Side-chain replacements in an antibody Fv directed at a Hexamita inflata calcium-binding domain

The target, a calcium-binding domain from Hexamita inflata: MPKYSIEQFENMFKEADVNKDHKISLPEIISYLLSKSMKVNEDRTKKYFAMFDKDQSQYLDIKEWVRLMEVLYGDE

The starting Fv: VH: QVQLQESGPGLVKPSQTLSLTCSFSGFSLSTSTVAVGWIRQPSGKGLEWLAHIYYDDRAYYNPSLKSRLTISKDTSKNQVSLKITSVTAADTAVYFCARLATPLKIFDSWGQGTLVTVSS VL: DIQMTQSTSSLSASVGDRVTITCRASQSADFKVNWYQQKPGKAVKLLIYWADFLSSGVPSRFSGSGSGTDYTLTISSLQQEDFATYFCQQRLNGVRTFGQGTKLEIK

The two are predicted to dock like this:
Amino acid sequence: MPKYSIEQFENMFKEADVNKDHKISLPEIISYLLSKSMKVNEDRTKKYFAMFDKDQSQYLDIKEWVRLMEVLYGDE
Amino acid sequence: QVQLQESGPGLVKPSQTLSLTCSFSGFSLSTSTVAVGWIRQPSGKGLEWLAHIYYDDRAYYNPSLKSRLTISKDTSKNQVSLKITSVTAADTAVYFCARLATPLKIFDSWGQGTLVTVSS
Amino acid sequence: DIQMTQSTSSLSASVGDRVTITCRASQSADFKVNWYQQKPGKAVKLLIYWADFLSSGVPSRFSGSGSGTDYTLTISSLQQEDFATYFCQQRLNGVRTFGQGTKLEIK
Repeated sequence: MPKYSIEQFENMFKEADVNKDHKISLPEIISYLLSKSMKVNEDRTKKYFAMFDKDQSQYLDIKEWVRLMEVLYGDE
Repeated sequence: QVQLQESGPGLVKPSQTLSLTCSFSGFSLSTSTVAVGWIRQPSGKGLEWLAHIYYDDRAYYNPSLKSRLTISKDTSKNQVSLKITSVTAADTAVYFCARLATPLKIFDSWGQGTLVTVSS
Repeated sequence: DIQMTQSTSSLSASVGDRVTITCRASQSADFKVNWYQQKPGKAVKLLIYWADFLSSGVPSRFSGSGSGTDYTLTISSLQQEDFATYFCQQRLNGVRTFGQGTKLEIK
């Protein structure tokens, strides 16, 4: 499978952040990933969203998103 | 409780093959998606990652040492082994095995280490 | 390969001090930096993973920070049991490399 770079994950955040508020909710993440025909495990995604949402704001910033994407789709 | 324990020869002569075995308990490669790996530490020096092997036989090696390393597993015995060929005094070190936990890919449990000395 | 440099090989401090240990990568490590504690005769212990997450069972006086090339481990109020050697480690591109270690000694 092709490997994603950190830059590619960052660009995906910018694309998924439709309202340009520099944060993304779990529903927006799931919707975005599905819109890209990516393999999505919703329970696993919810679990790691909560782990990286340190302030429990129900949103991730771009740094937290990249960590989530690395867990879900990263390589060795 | 996760536990890992290294065993090795103690003393090896130059040019021989060094064989190490990691025996572990509290997890199994048949029921978990983790890896077990080897890290070494020469006396008074830092840590050097050598290799690790996943439950599904995917193996990864330190590129600077890859030609001399072979890692293998025996899932039914809860063991992972490392061989290092053509040893020299530079291979004298304490050898640790450790569990590489997924999906974060972190060495979250380590053995106590075993000293291997390469000497004539 | 990414080189990890801990510029301080030894650091003296007293119980109660705030201690900061630094690690510099030769290129961006992209937050994939862990910190480990080593004491003689003991198993190595994971303290911090992915730059700033505390490992389970690690006291809250330990914290990590950093991004890009610069990473730090902080002990907010040093305890007697914290005198040890500390290693940073990166895993970018699948290759794990450690810093050379910083030995924290009693003053």

The site spans a helical surface and the acidic C-terminal tail of the target. Nonpolar I6, Y48, F52, V66 and V71 lie among charged K54, K63, R67 and E70, and the tail ends in D75 and E76. The light chain covers most of the helical surface, while both antibody chains converge on E76. Antibody residues carry the prefix H: (heavy) or L: (light), target residues carry none, and numbering is sequential along each chain. All structures and effects on binding are computational predictions, not measurements. Each variant is compared with the working design, initially the starting Fv, and succeeds it only by ranking higher.

1. L:F31→Y adds a hydroxyl to a CDR-L1 ring that rests against V66, R67 and E70. The variant ranks lower. The tyrosine meets K63 instead of those residues, and L:W50 loses contact with V71. The hydroxyl probably fits poorly where the phenyl ring sits, displacing the side chain.

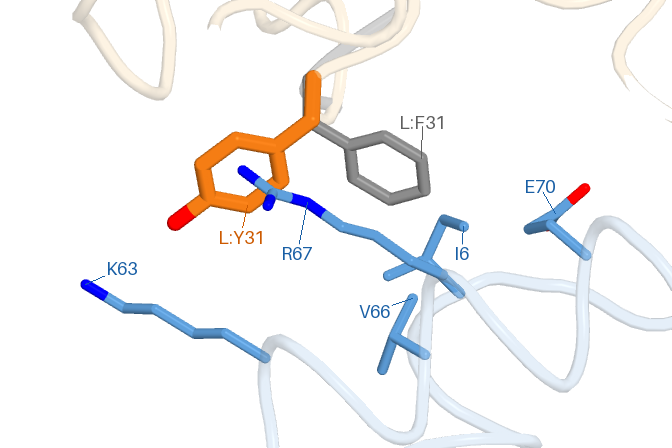
L:F31→Y beside I6, K63, V66, R67 and E70, with the old side chain gray, the new one orange and target residues blue. These views use one predicted model apiece and draw its polar contacts as dashes; the text goes by what most predictions agree on, which may be fewer bonds.

2. H:Y60→W enlarges a CDR-H2 aromatic residue that lies against E76. Predicted affinity is essentially unchanged, and tyrosine stays. Tryptophan makes the same contact, while the salt bridge from L:R91 to E70 disappears. The larger ring seems to find nothing more to grip on the tail.

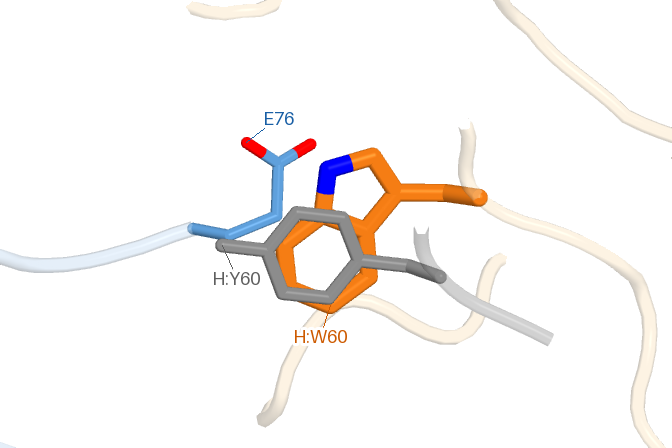
H:Y60→W next to target E76.

3. L:D30→E lengthens an acidic CDR-L1 side chain in contact with I6. The calculation has no clear preference, so the working design stands. Glutamate still reaches I6 but brings its charge near that of E70, and the bridge from L:R91 to E70 is lost. Neither change appears to carry much net cost.

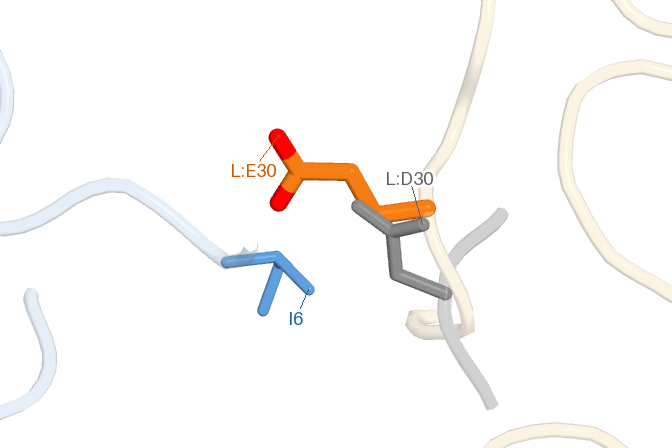
L:D30→E with target I6.

4. L:F53→P replaces a CDR-L2 ring that touches F52, K54 and R67. This variant is expected to be a weaker binder. Proline retains only the R67 contact, and L:F31 separates from E70. The smaller contact surface may be responsible, as may the constraint that proline places on the loop.

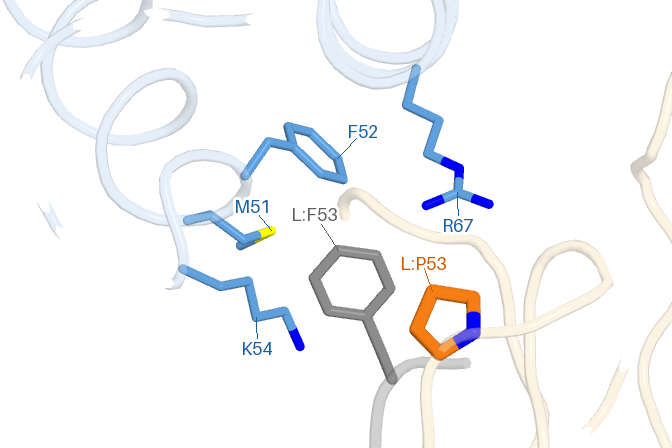
L:F53→P among target M51, F52, K54 and R67.

5. H:P103→Y + L:F53→N alters both chains: the CDR-H3 proline sits on Y48 and V71, and the phenylalanine on F52, K54 and R67. The pair ranks higher and becomes the working design. H:Y103 keeps the proline's partners, lies against R44 and hydrogen-bonds to it, while L:N53 trades the ring's packing for a hydrogen bond to K54. Nearby, H:L104 gains contact with Y48, although H:K105 loses its salt bridge to E76 and its hydrogen bond to the D75 backbone. Broader coverage of the helical surface by CDR-H3 is a plausible explanation, but neither replacement is tested alone.

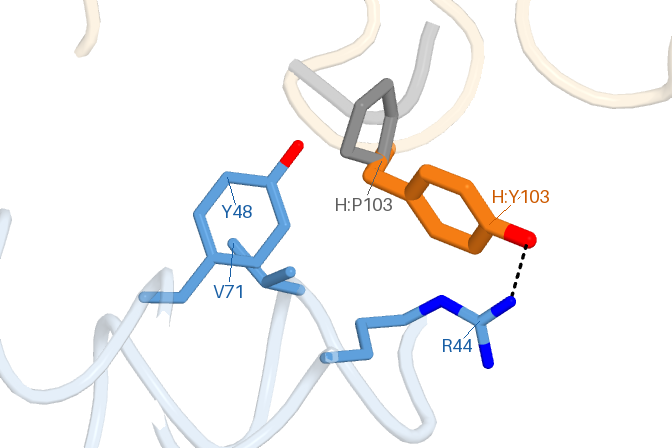
H:P103→Y with target R44, Y48 and V71.

6. L:K32→V puts a short, branched side chain in place of the CDR-L1 lysine that lies along E70 and forms a salt bridge with it. Predicted affinity is far lower. No reliable binding arrangement emerges, probably because valine has neither the reach nor the charge to pair with E70.

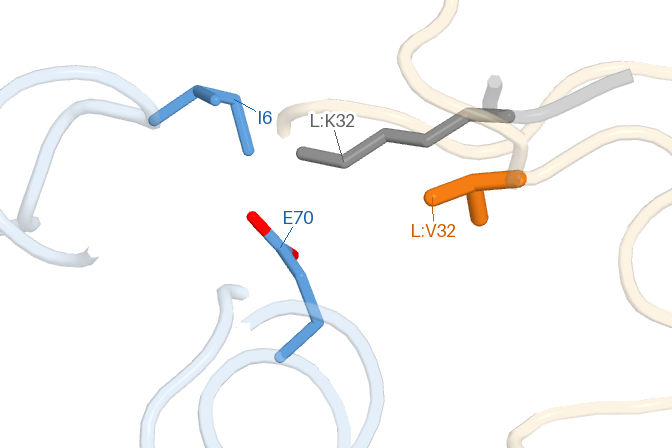
L:K32→V near target I6 and E70.

7. L:D52→W replaces a CDR-L2 aspartate that pairs with K54 in the starting Fv but with K63 and R67 in the working design. The calculation strongly disfavors it and cannot place the antibody with confidence. Lost charge pairing is a likely cause, although this variant alone cannot separate that from added bulk.

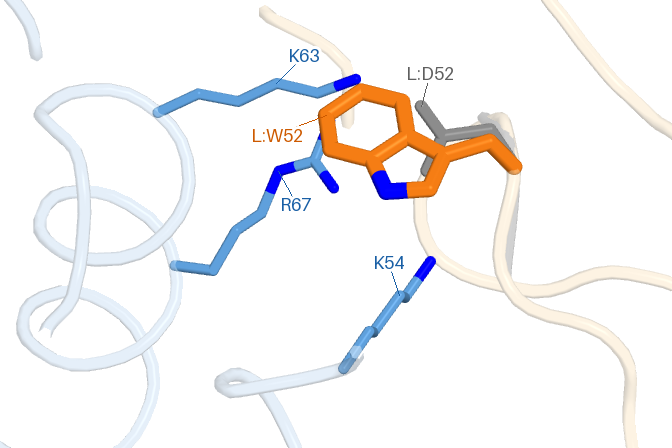
L:D52→W overlaid on the earlier design's pose, with target K54, K63 and R67.

8. L:F31→Y is now made in the current working design, where the phenylalanine contacts I6 as well as V66, R67 and E70. Again it ranks lower. Tyrosine keeps only R67. In addition, L:K32 loses its packing against E70, L:D52 its bridge to K63, and L:R91 its hydrogen bond to the D75 backbone. The agreement between the two backgrounds suggests that this patch prefers a ring without a polar tip.

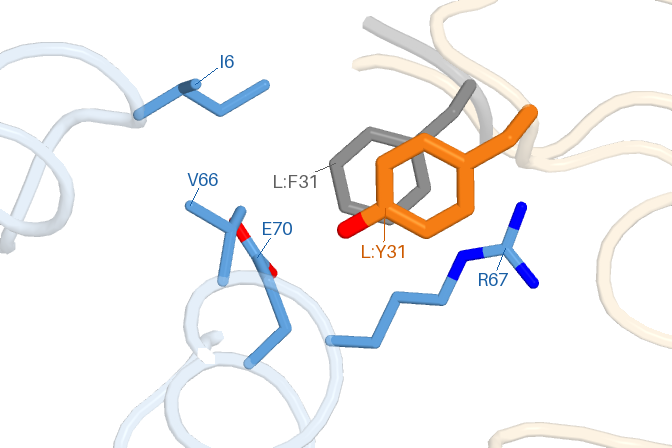
L:F31→Y with target I6, V66, R67 and E70.

9. H:L104→V + L:R91→Y shortens a CDR-H3 leucine touching Y48 and M51, and replaces a CDR-L3 arginine that pairs with E70 and hydrogen-bonds to the backbone of D75 and E76. The variant ranks far lower, and its modelled complex is too uncertain to interpret. Losing the arginine's link between helix and tail could explain this, but reduced nonpolar contact at H:104 may also contribute.

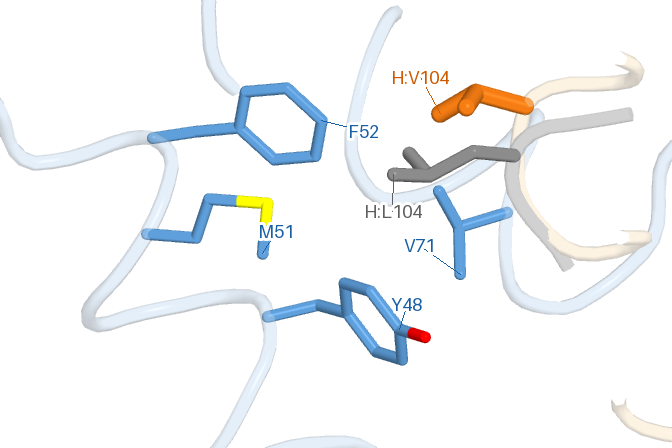
H:L104→V overlaid on the earlier design's pose, with target Y48, M51, F52 and V71.

10. L:D52→Y exchanges the aspartate paired with K63 and R67 for a phenol ring. A much weaker binder is expected, and no dependable complex is obtained. A hydroxyl can form hydrogen bonds, but it apparently cannot stand in for a carboxylate beside these basic residues.

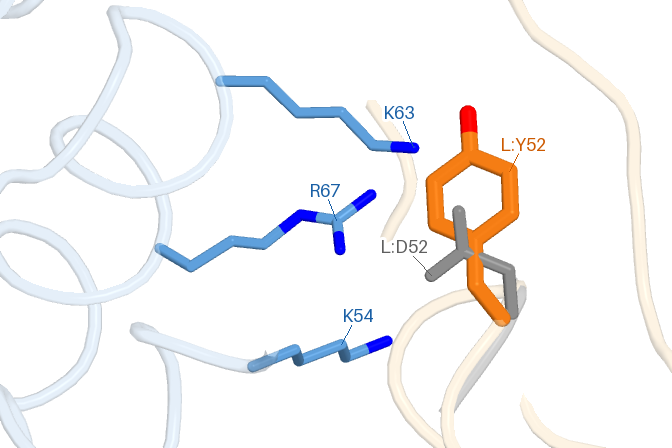
L:D52→Y superposed on the earlier design's pose, beside target K54, K63 and R67.

11. H:K105→E reverses the charge of a CDR-H3 residue lying against D75 and E76. It is heavily disfavored by the calculation, which leaves the binding geometry unresolved. Although the lysine no longer forms a salt bridge in the working design, a glutamate here would presumably be repelled by the acidic tail.

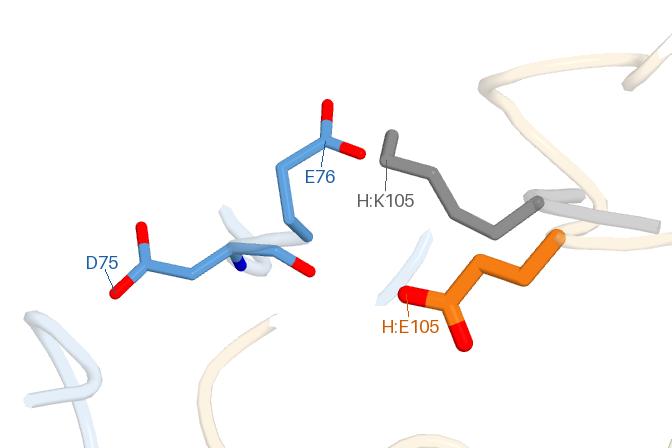
H:K105→E overlaid on the earlier design's pose, with target D75 and E76.

12. L:D52→A trims the partner of K63 and R67 to a methyl group. Predicted affinity falls sharply, again without a trustworthy structure. Since a small side chain fares as poorly as the two aromatic ones, the missing carboxylate is a more likely common cause than crowding.

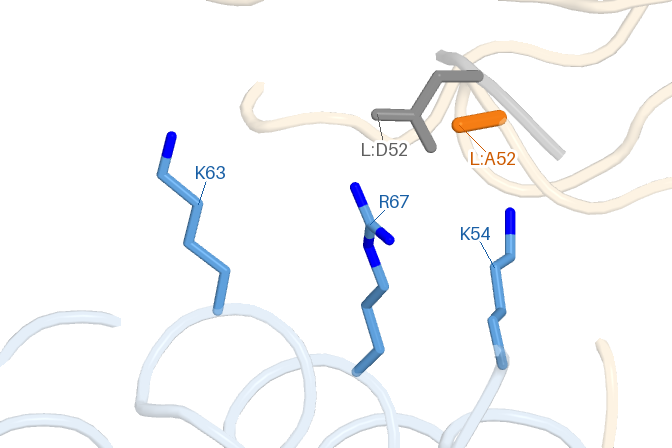
L:D52→A with target K54, K63 and R67.

13. L:D30→G removes the CDR-L1 side chain that rests on I6. The calculation favors this variant, and it is carried forward. Glycine only grazes I6, so new contacts do not explain the gain. Removing a negative charge near E70 may help, which would fit the lack of benefit from glutamate. Greater backbone freedom is another possibility.

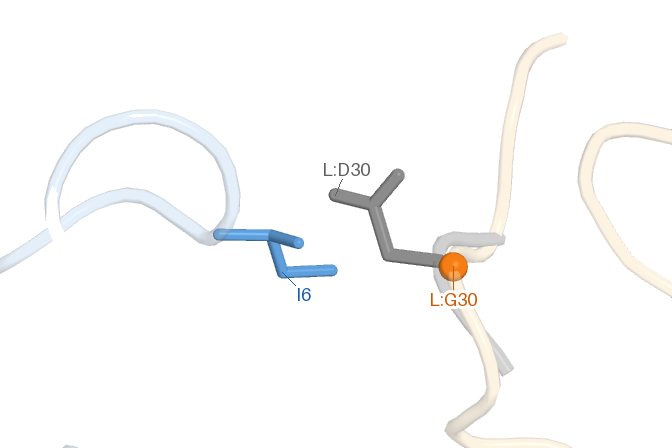
L:D30→G beside target I6.

14. L:A51→Y introduces a large ring at a CDR-L2 position in marginal contact with R67. The variant ranks far lower. Tyrosine merely brushes K63 and R67, while L:F31 loses its contacts with V66, R67 and E70. The added bulk seems to unseat the neighbouring loop while offering little in return.

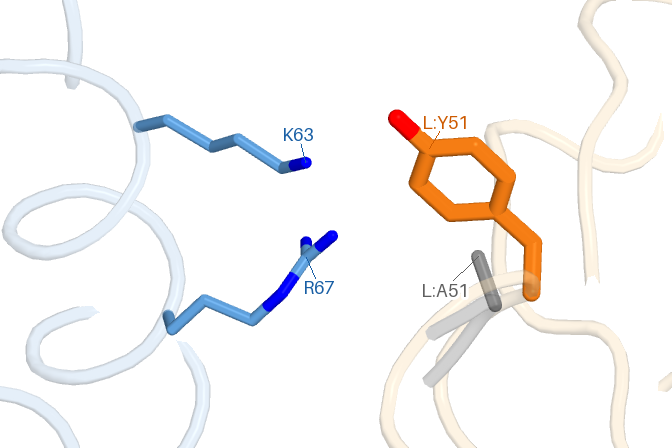
L:A51→Y near target K63 and R67.

15. L:G94→E adds an acidic side chain where CDR-L3 lightly touches E76. The result is expected to be a far weaker binder, and its placement on the target is uncertain. Repulsion from E76 is a reasonable inference, though the loop may also need a conformation that glycine adopts more easily.

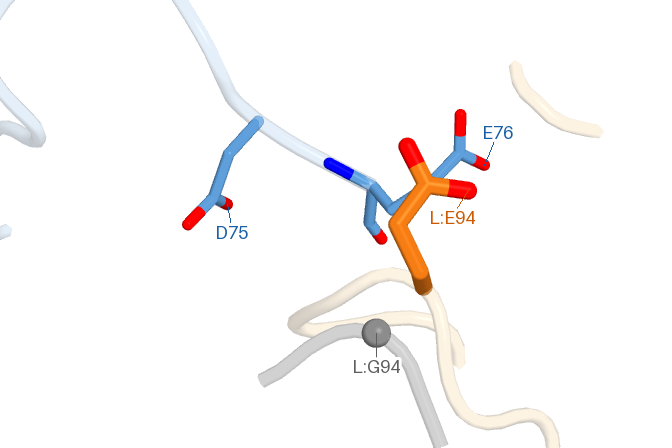
L:G94→E superposed on the earlier design's pose, with target D75 and E76.

16. H:Y60→N + H:Y103→L replaces two tyrosines, the first lying against E76 and the second covering R44, Y48 and V71 with a hydrogen bond to R44. Predicted affinity is much lower. H:L103 still touches R44 and Y48 but lacks the hydrogen bond and the V71 contact. Around the tail, H:N60 hydrogen-bonds to E76, H:R58 gains a salt bridge to it, and H:K105 reaches D75 and the V71 backbone. Meanwhile E76 loses its hydrogen bond from H:H52 and its packing against H:Y54, and L:F31 leaves V66. The new, mostly polar contacts apparently fail to offset these losses, but the cost cannot be assigned to either replacement.

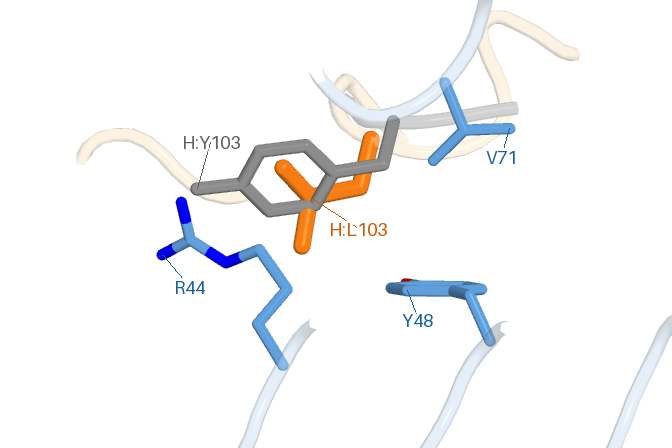
H:Y103→L with target R44, Y48 and V71.

17. L:A29→S adds a hydroxyl to a CDR-L1 residue with no persistent target contact. The variant ranks higher and becomes the working design. Serine makes only glancing contact with I6, but L:R91 gains a salt bridge to D75. The benefit may therefore be indirect, through a small adjustment of the light-chain loops.

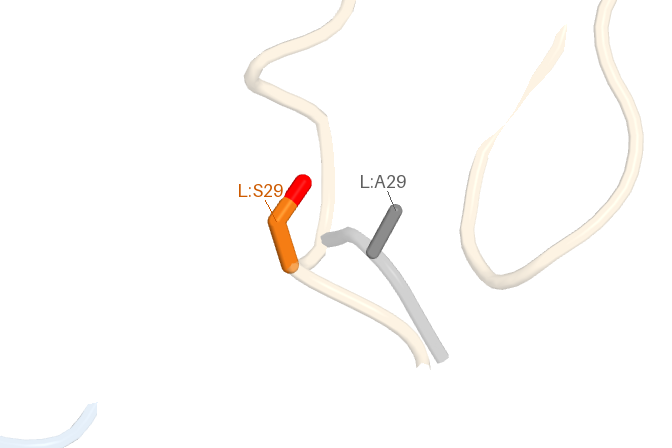
L:A29→S, with no target residue close enough to be drawn.

18. L:R96→I replaces a CDR-L3 arginine that holds E76 through a salt bridge and a hydrogen bond to its backbone. The calculation disfavors it by a wide margin. Isoleucine makes no lasting target contact, the H:H52 hydrogen bond and H:Y54 packing at E76 are lost, and L:K32 no longer lies against E70. The arginine probably helps position the tail for its other partners.

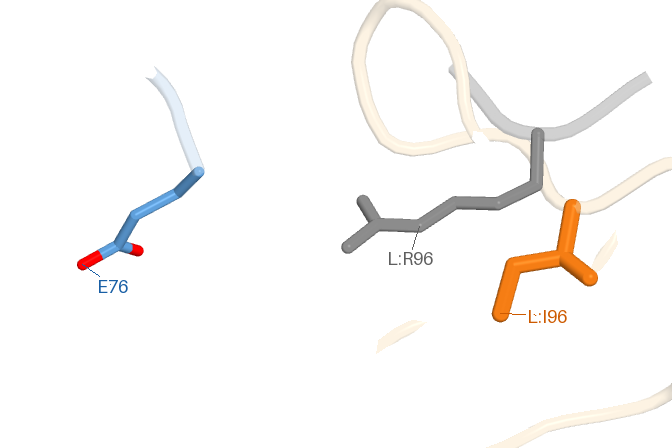
L:R96→I beside target E76.

The best design of the series carries H:P103→Y + L:A29→S + L:D30→G + L:F53→N. It ranks far higher than the starting Fv, and its interface is predicted with confidence.

Its sequence is: VH: QVQLQESGPGLVKPSQTLSLTCSFSGFSLSTSTVAVGWIRQPSGKGLEWLAHIYYDDRAYYNPSLKSRLTISKDTSKNQVSLKITSVTAADTAVYFCARLATYLKIFDSWGQGTLVTVSS VL: DIQMTQSTSSLSASVGDRVTITCRASQSSGFKVNWYQQKPGKAVKLLIYWADNLSSGVPSRFSGSGSGTDYTLTISSLQQEDFATYFCQQRLNGVRTFGQGTKLEIK

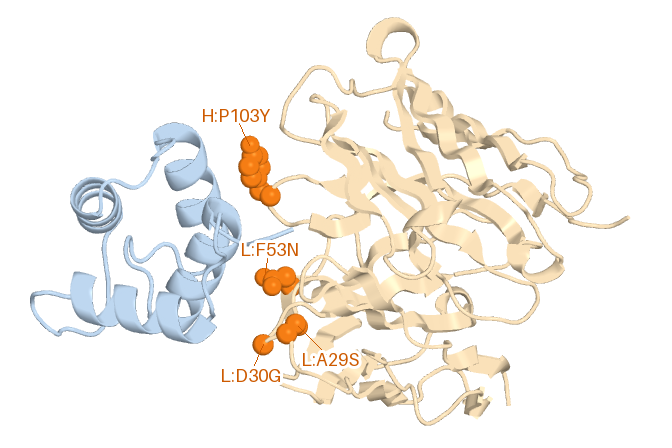
The final complex, with the target pale blue, the antibody pale orange and the side chains that differ from the start as orange spheres.

The predictions favor a binder that matches the two charged regions of this site. The acidic region calls for long, basic side chains: L:K32 at E70, L:R91 between E70 and the tail, and L:R96 and H:K105 at E76, which H:H52, H:Y54 and H:Y60 also surround. The basic region around R67 calls for a carboxylate at L:52, where every neutral replacement tested is strongly disfavored.

On the helical surface, the favored design uses aromatic rings: L:F31 against I6, V66, R67 and E70, L:W50 (never varied) against F52, R67, E70 and V71, and H:Y103 across R44, Y48 and V71, with H:L104 alongside. The gain from H:Y103 is seen only together with L:N53, which hydrogen-bonds to K54. At the edge near I6, the preference is for small, uncharged residues, serine at L:29 and glycine at L:30. The calculations argue against acids facing the tail at H:105 or L:94, nonpolar substitutes for L:K32 or L:R96, a bulky ring at L:51, tyrosine at L:31 and proline at L:53.